Researcher: The starting design is a 69-residue minibinder against a restriction endonuclease from Pseudomonadota, possibly just one domain of it.

Target: MPNRTQKHRQAAFHRQHYRCCYCLLPMWEKSPLELGSLELPQAVVRQLQCTAEHLVARKDGGKDIRANIAAACLRCNSGRHKRTRQLSPEQFKKHVQRRINQGRWHNFDATKLAGITSEAH

Starting design: MSSQELSLEDYLRIIRFYRQQVEWYAERVRRGEASELDRRLLEAARQDLAKARRAFARSLARRARERRR

Predicted structure:
């Protein structure tokens, strides 16, 4: 039975049309097969797993409420929350988008995924 | 202050993020570059922004009532 955080993540995942709130790439929640038949490295597939993104982090007093929970891929969630000095969500999105434009965020050509509409969700 | 409530500043951080999301997609629409998916994402971001603003307003109202005690 999904808890409050998972319910909010699931709702955000669907509202975001399966896209990460930061990198804007497609995510999967139950199975990597949701990404379709793309031939992706296992490390990349793992990076695209949907996670609950606390916009105000729990360590900073963030709560498990709808307004505070978006859906982000594992790479973006880990990248933001493992920092000693955490960026705001707005700052982090700018950071991620800059890194994607340089080809240095997911260690693959993200443009191959950017135009994909979900066919299997 | 309730343990279930964000600070007003934290609500403003959330609102700022959703405003950025709206502007991100709205700019693509203005440039004629938006896909149908982009238009759906714009609407979703607008809804999230509106909900965040309502949560902020409710928090303000609660704090105002508490100060009158």
């Amino acid at each position: 039975m999904p808890n409050r955080t998972q319910k909010h993540r699931q709702a955000a995942f669907h509202r975001q049309h399966y896209r990460c709130c930061y990198c804007l790439l497609p995510m999967w929640e139950k199975s990597p097969l949701e990404l379709g038949s793309l031939e992706l490295p296992q490390a990349v597939v793992r990076q695209l797993q949907c996670t609950a993104e606390h916009l105000v982090a729990r360590k900073d007093g963030g709560k498990d409420i709808r307004a505070n929970i978006a859906a982000a891929c594992l790479r973006c969630n880990s990248g933001r929350h493992k920092r000693t000095r955490q960026l705001s969500p707005e700052q982090f999105k700018k950071h991620v988008q800059r890194r994607i434009n340089q080809g240095r965020w997911h260690n693959f050509d993200a443009t191959k995924l950017a135009g994909i509409t979900s066919e299997a969700h | 202050m309730s343990s279930q409530e964000l600070s007003l500043e934290d609500y403003l951080r959330i609102i700022r993020f959703y405003r950025q999301q709206v502007e991100w997609y709205a700019e693509r629409v203005r440039r004629g570059e938006a896909s149908e998916l982009d238009r759906r994402l714009l609407e979703a971001a607008r809804q999230d922004l509106a909900k965040a603003r309502r949560a902020f307003a409710r928090s303000l109202a609660r704090r105002a009532r508490e100060r009158r005690r």

How does it sit?

Modeller: Every structure and binding outcome here is computed, and none is measured. The binder presents two helices. On the first, I14, F17 and Y18 gather around target L55, while R16, Q20, Q21 and W24 reach the target helix bearing E90 and K93. On the second, L37, R40 and L41 lie near target H17, and D48 forms salt bridges with target R15 and R66.

Researcher: Binder F17 rests against target C21, Y22, L55 and P89, and binder Q20 hydrogen-bonds to target E90's backbone. Does F17L/Q20E outperform the starting design?

Modeller: No, it is predicted to bind far worse, with no reliable placement. Leucine may underfill the hydrophobic patch, and glutamate may repel target E90, but their effects can't be separated.

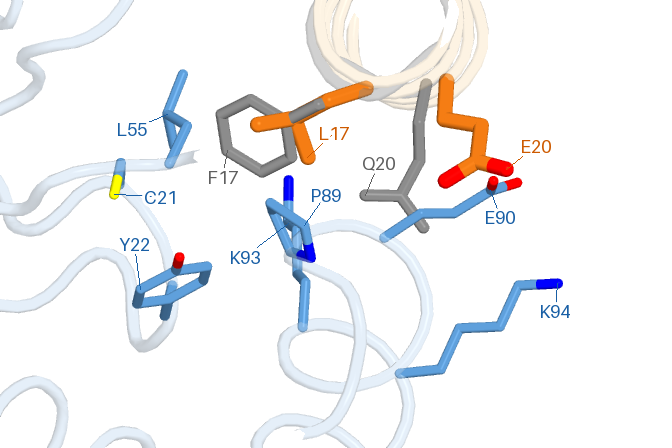
F17L/Q20E overlaid on the earlier pose near target C21, Y22, L55, P89 and E90, with old side chains gray, new ones orange and target residues blue. The close-ups each come from a single predicted structure, whose polar contacts are dashed; the text goes by what most predictions agree on, which may be fewer bonds.

Researcher: Binder W24 touches target L24, K93 and Q97. Could W24M weaken the interaction?

Modeller: Unlikely; predicted binding stays similar. Methionine keeps only target K93, suggesting the large ring is dispensable. W24 stays.

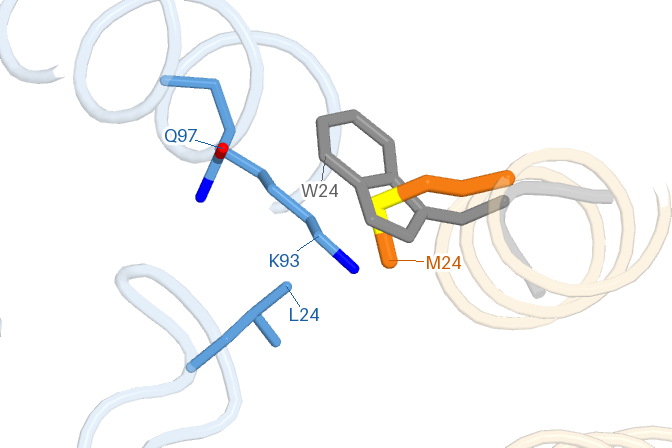
W24M with target L24, K93 and Q97.

Researcher: Binder Y18 contacts target L55, and binder K51 lies against target R66. Would Y18W/K51R be worth keeping?

Modeller: Yes, predicted binding improves, making this the best design so far. Tryptophan adds target A70 to L55, while arginine sits near the like charges of target R15 and R66. The broader ring plausibly buries more surface, though neither substitution is tested alone.

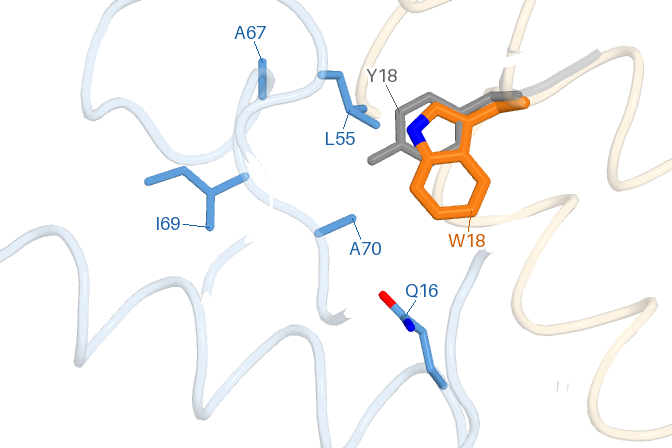
Y18W with target L55, A67, I69 and A70.

Researcher: Binder I14 meets target L55, V56 and N68, and binder Q21 hydrogen-bonds to target K93 and the C21 backbone. Does I14V/Q21R beat the best design so far?

Modeller: No, it does far worse in the prediction and finds no dependable pose. Arginine beside target K93 could replace a hydrogen bond with repulsion, but valine may contribute too.

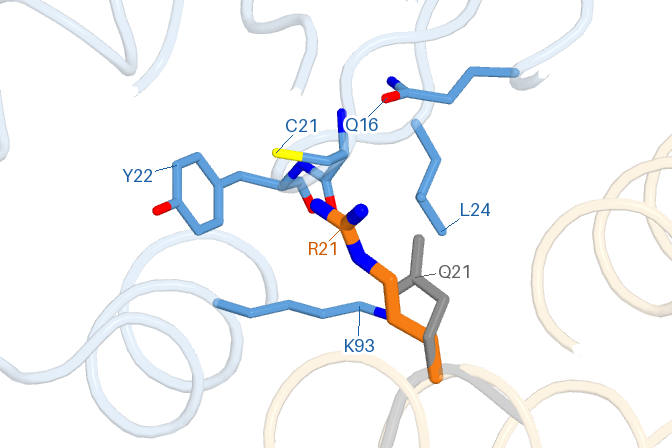
Q21R overlaid on the earlier pose near target C21, Y22 and K93.

Researcher: Binder L6 lies along target G62, K63, I65 and N68, and binder D48 now pairs with target R15. Could L6V/D48E weaken binding?

Modeller: Yes, it likely does. Valine retains only target K63 and I65. Glutamate bridges both target arginines, R15 and R66, yet binder W18 loses target A70 and binder I14 loses target V56. The lost packing may outweigh the added salt bridge.

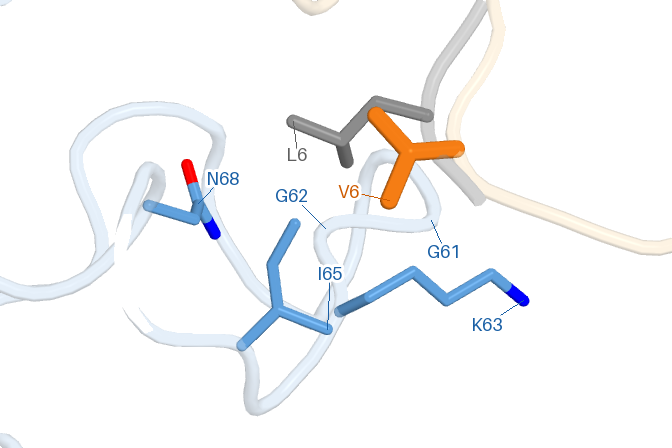
L6V with target G62, K63, I65 and N68.

Researcher: Binder W24 still spans target L24, K93 and Q97, and binder L41 touches target H17 and R19. Is W24F/L41F worth adopting?

Modeller: No, predicted binding drops sharply. Binder F24 has no lasting contact, and F41 meets only target Q16. These rigid rings may fit poorly where flexible methionine, at 24, was tolerated.

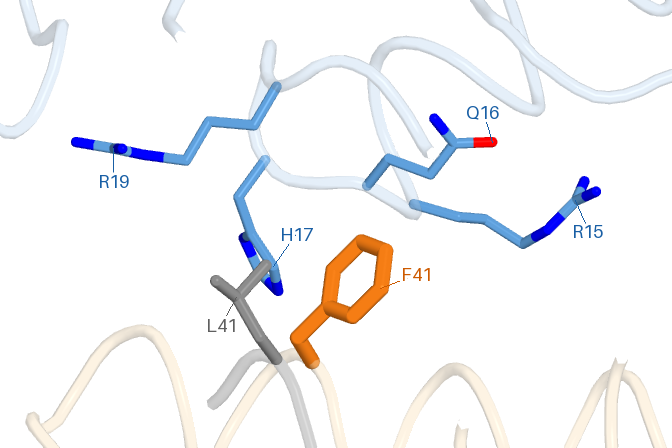
L41F with target R15, Q16, H17 and R19.

Researcher: Binder I14 sits against target L55, V56 and N68. Does I14F outperform the best design so far?

Modeller: No, it is predicted to underperform badly. Phenylalanine keeps those neighbours and adds target A67, but binder W18 loses target L55. The extra bulk probably crowds the neighbouring tryptophan.

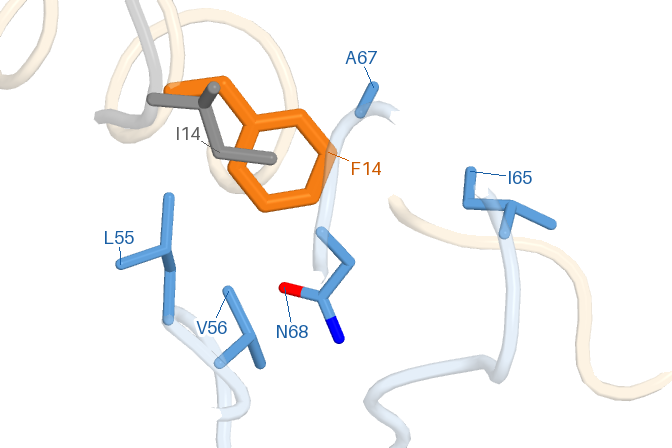
I14F with target L55, V56, A67 and N68.

Researcher: Binder R40 leans on target H17. Could R40K weaken the interaction?

Modeller: Unlikely; it should stay similar. Lysine touches the same histidine, so either long, basic side chain seems adequate. R40 stays.

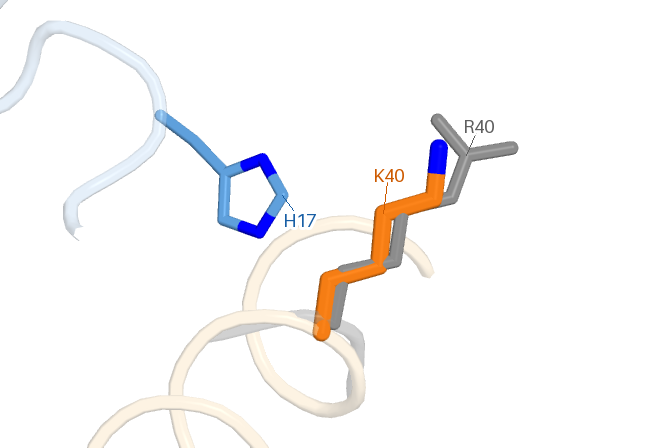
R40K with target H17.

Researcher: Binder R51 contacts target R66, with target R15 nearby. Would R51H be worth keeping?

Modeller: Yes, modelled binding improves, and it becomes the best design so far. Histidine lies against target R66 and A67. Being mostly neutral, it probably relieves repulsion from the arginines. The gain comes even though binder Q20 and Q21 lose their hydrogen bonds to the target backbone.

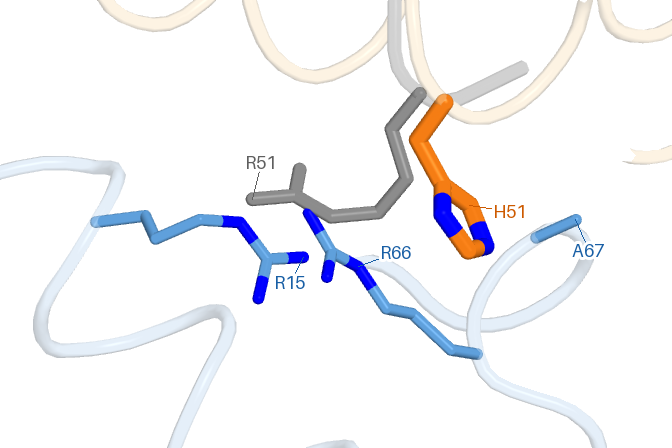
R51H with target R15, R66 and A67.

Researcher: Binder Y11 touches target I65, and binder H51 touches target R66 and A67. Does Y11R/H51F do better?

Modeller: No, it is predicted to bind worse. Phenylalanine keeps histidine's partners, while arginine only grazes target I65 and A67. Losing tyrosine's hydrophobic contact could explain it, though histidine's polarity may also matter.

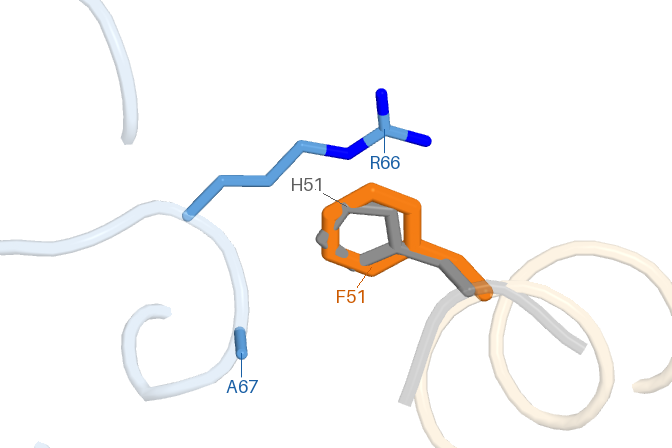
H51F with target R66 and A67.

Researcher: Binder S35, in a loop, has no regular target contact, and binder L41 now touches target Q16. Could S35T/L41Y weaken binding?

Modeller: Yes, that is the prediction. Threonine stays off the target, while tyrosine shifts to target C21 and L24. Both variants with a ring at 41 lose ground, hinting that leucine fits better, although each carries another substitution.

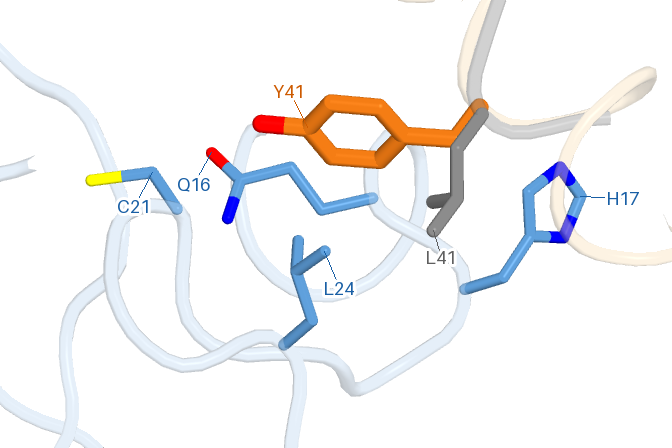
L41Y with target Q16, H17, C21 and L24.

Researcher: Binder L37 rests on target R19. Is L37I worth adopting?

Modeller: Not especially; predicted binding barely changes. Isoleucine reaches target H17 as well, but these similarly sized hydrocarbons appear interchangeable here. L37 stays.

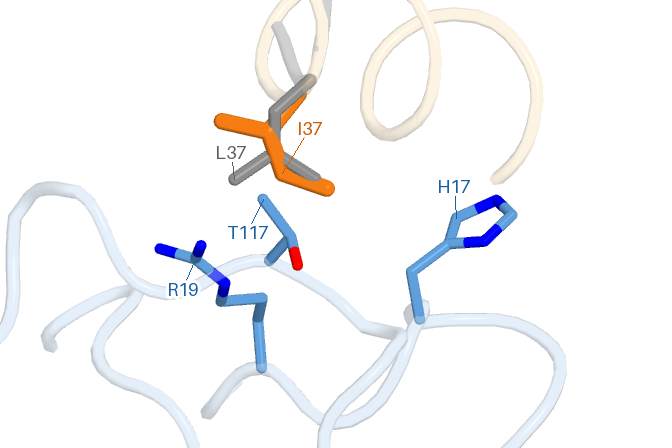
L37I with target H17 and R19.

Researcher: Binder Q21 hydrogen-bonds to target K93, and binder D48 pairs with target R15. Does Q21Y/D48Q outperform the best design so far?

Modeller: No, the prediction is far worse. Tyrosine leaves target K93 for C21 and L24, and glutamine merely brushes target R15. A hydrogen bond and a salt bridge vanish together, and either loss could matter.

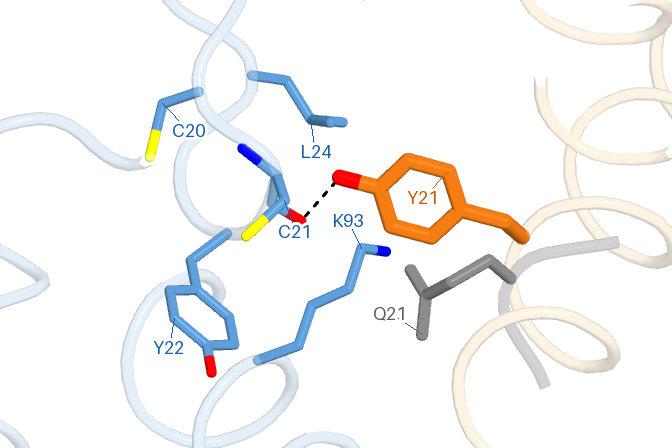
Q21Y with target C21, L24 and K93.

Researcher: With binder D48 bridging target R15, and binder H51 against target R66 and A67, could D48N/H51R weaken the interaction?

Modeller: Yes, it likely weakens it greatly, and no convincing pose emerges. Removing an acid while restoring a positive charge probably suits this arginine-rich patch poorly. The earlier design with R51 had D48 to offset it.

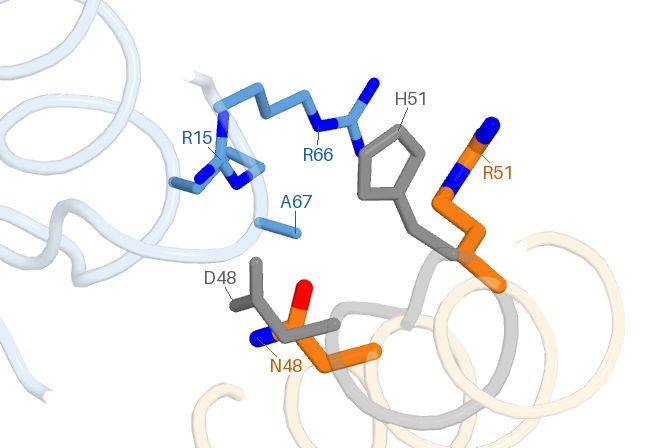
D48N/H51R overlaid on the earlier pose near target R15, R66 and A67.

Researcher: Binder I14 now contacts target L55, V56, A67 and N68, while binder S35 remains off the interface. Would I14A/S35T be worth keeping?

Modeller: Yes, predicted binding improves, so both enter the best design so far. Alanine only skims target L55 and A67, but binder W18 gains target I69 and A70, plus a hydrogen bond to target A67's backbone. Alanine may give the tryptophan room, consistent with phenylalanine's poor showing; the valine variant is confounded by Q21R. Threonine still makes no steady contact, though an indirect contribution can't be excluded.

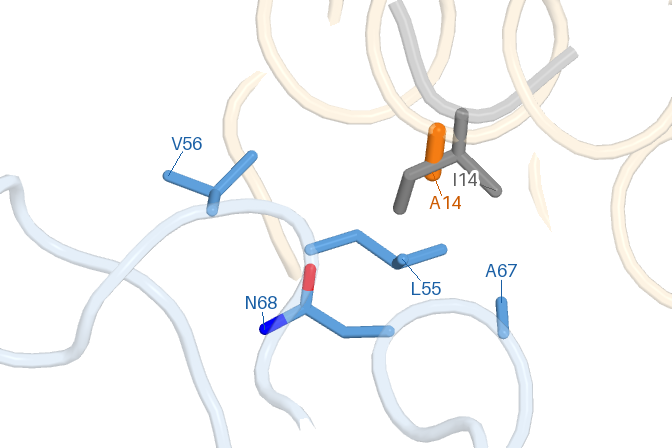
I14A with target L55, V56, A67 and N68.

Researcher: Binder R40 still touches target H17. Does R40K outperform this updated design?

Modeller: No, they are predicted to perform alike. Lysine again preserves the contact, and R40 is retained.

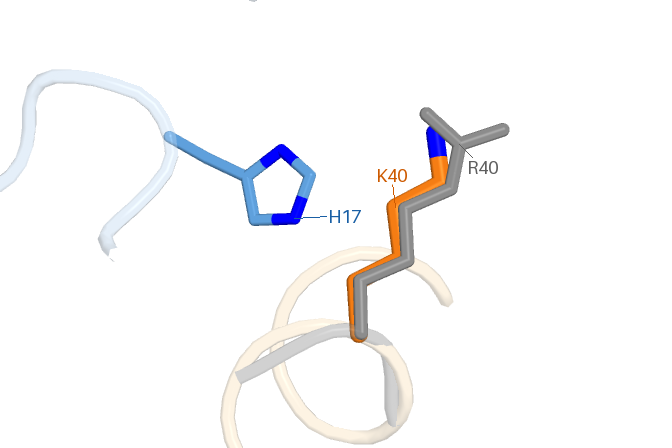
R40K in the updated design, with target H17.

Researcher: Binder Q4 hydrogen-bonds to target R4 and touches target I65, and binder D10 meets target V56. Could Q4D/D10G weaken binding?

Modeller: Unlikely; it should stay similar. Aspartate forms a salt bridge with target R4, but glycine scarcely reaches target V56, and binder W18 loses target I69. These changes may cancel, and neither substitution is kept.

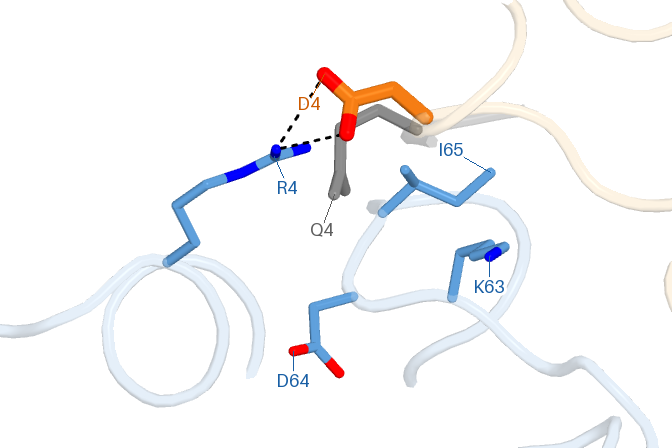
Q4D with target R4, K63, D64 and I65.

Researcher: Which design is best overall?

Modeller: The one carrying I14A/Y18W/S35T/K51H. It is predicted to bind far better than the start, with a confidently modelled interface.

Final design: MSSQELSLEDYLRAIRFWRQQVEWYAERVRRGEATELDRRLLEAARQDLAHARRAFARSLARRARERRR

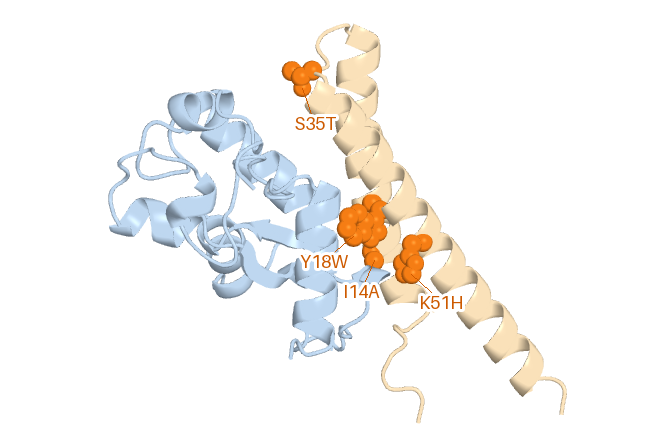
The final complex, with the target pale blue, the binder pale orange and side chains that differ from the start as orange spheres.

Researcher: What does this target want from a binder?

Modeller: The predictions favor aromatic side chains around target L55: binder F17 toward target C21, Y22 and P89, and binder W18 toward target I69 and A70, with a small residue at binder position 14. Facing target R15 and R66, they favor aspartate at 48 and histidine at 51.

The best design also keeps neutral hydrogen-bonding glutamines at 20 and 21 by target E90 and K93, binder R16 paired with target E90, binder L6 and Y11 against target I65, and leucine at 41. Evidence for these is less direct, since substitutions there came in pairs and R16 is untested. Binder positions 24, 37 and 40 tolerate methionine, isoleucine and lysine, respectively.

The predictions argue against bulk at 14 and positive charge at 51 and, more tentatively, against rings at 41, losing the acid at 48, or placing like charges beside target E90 and K93.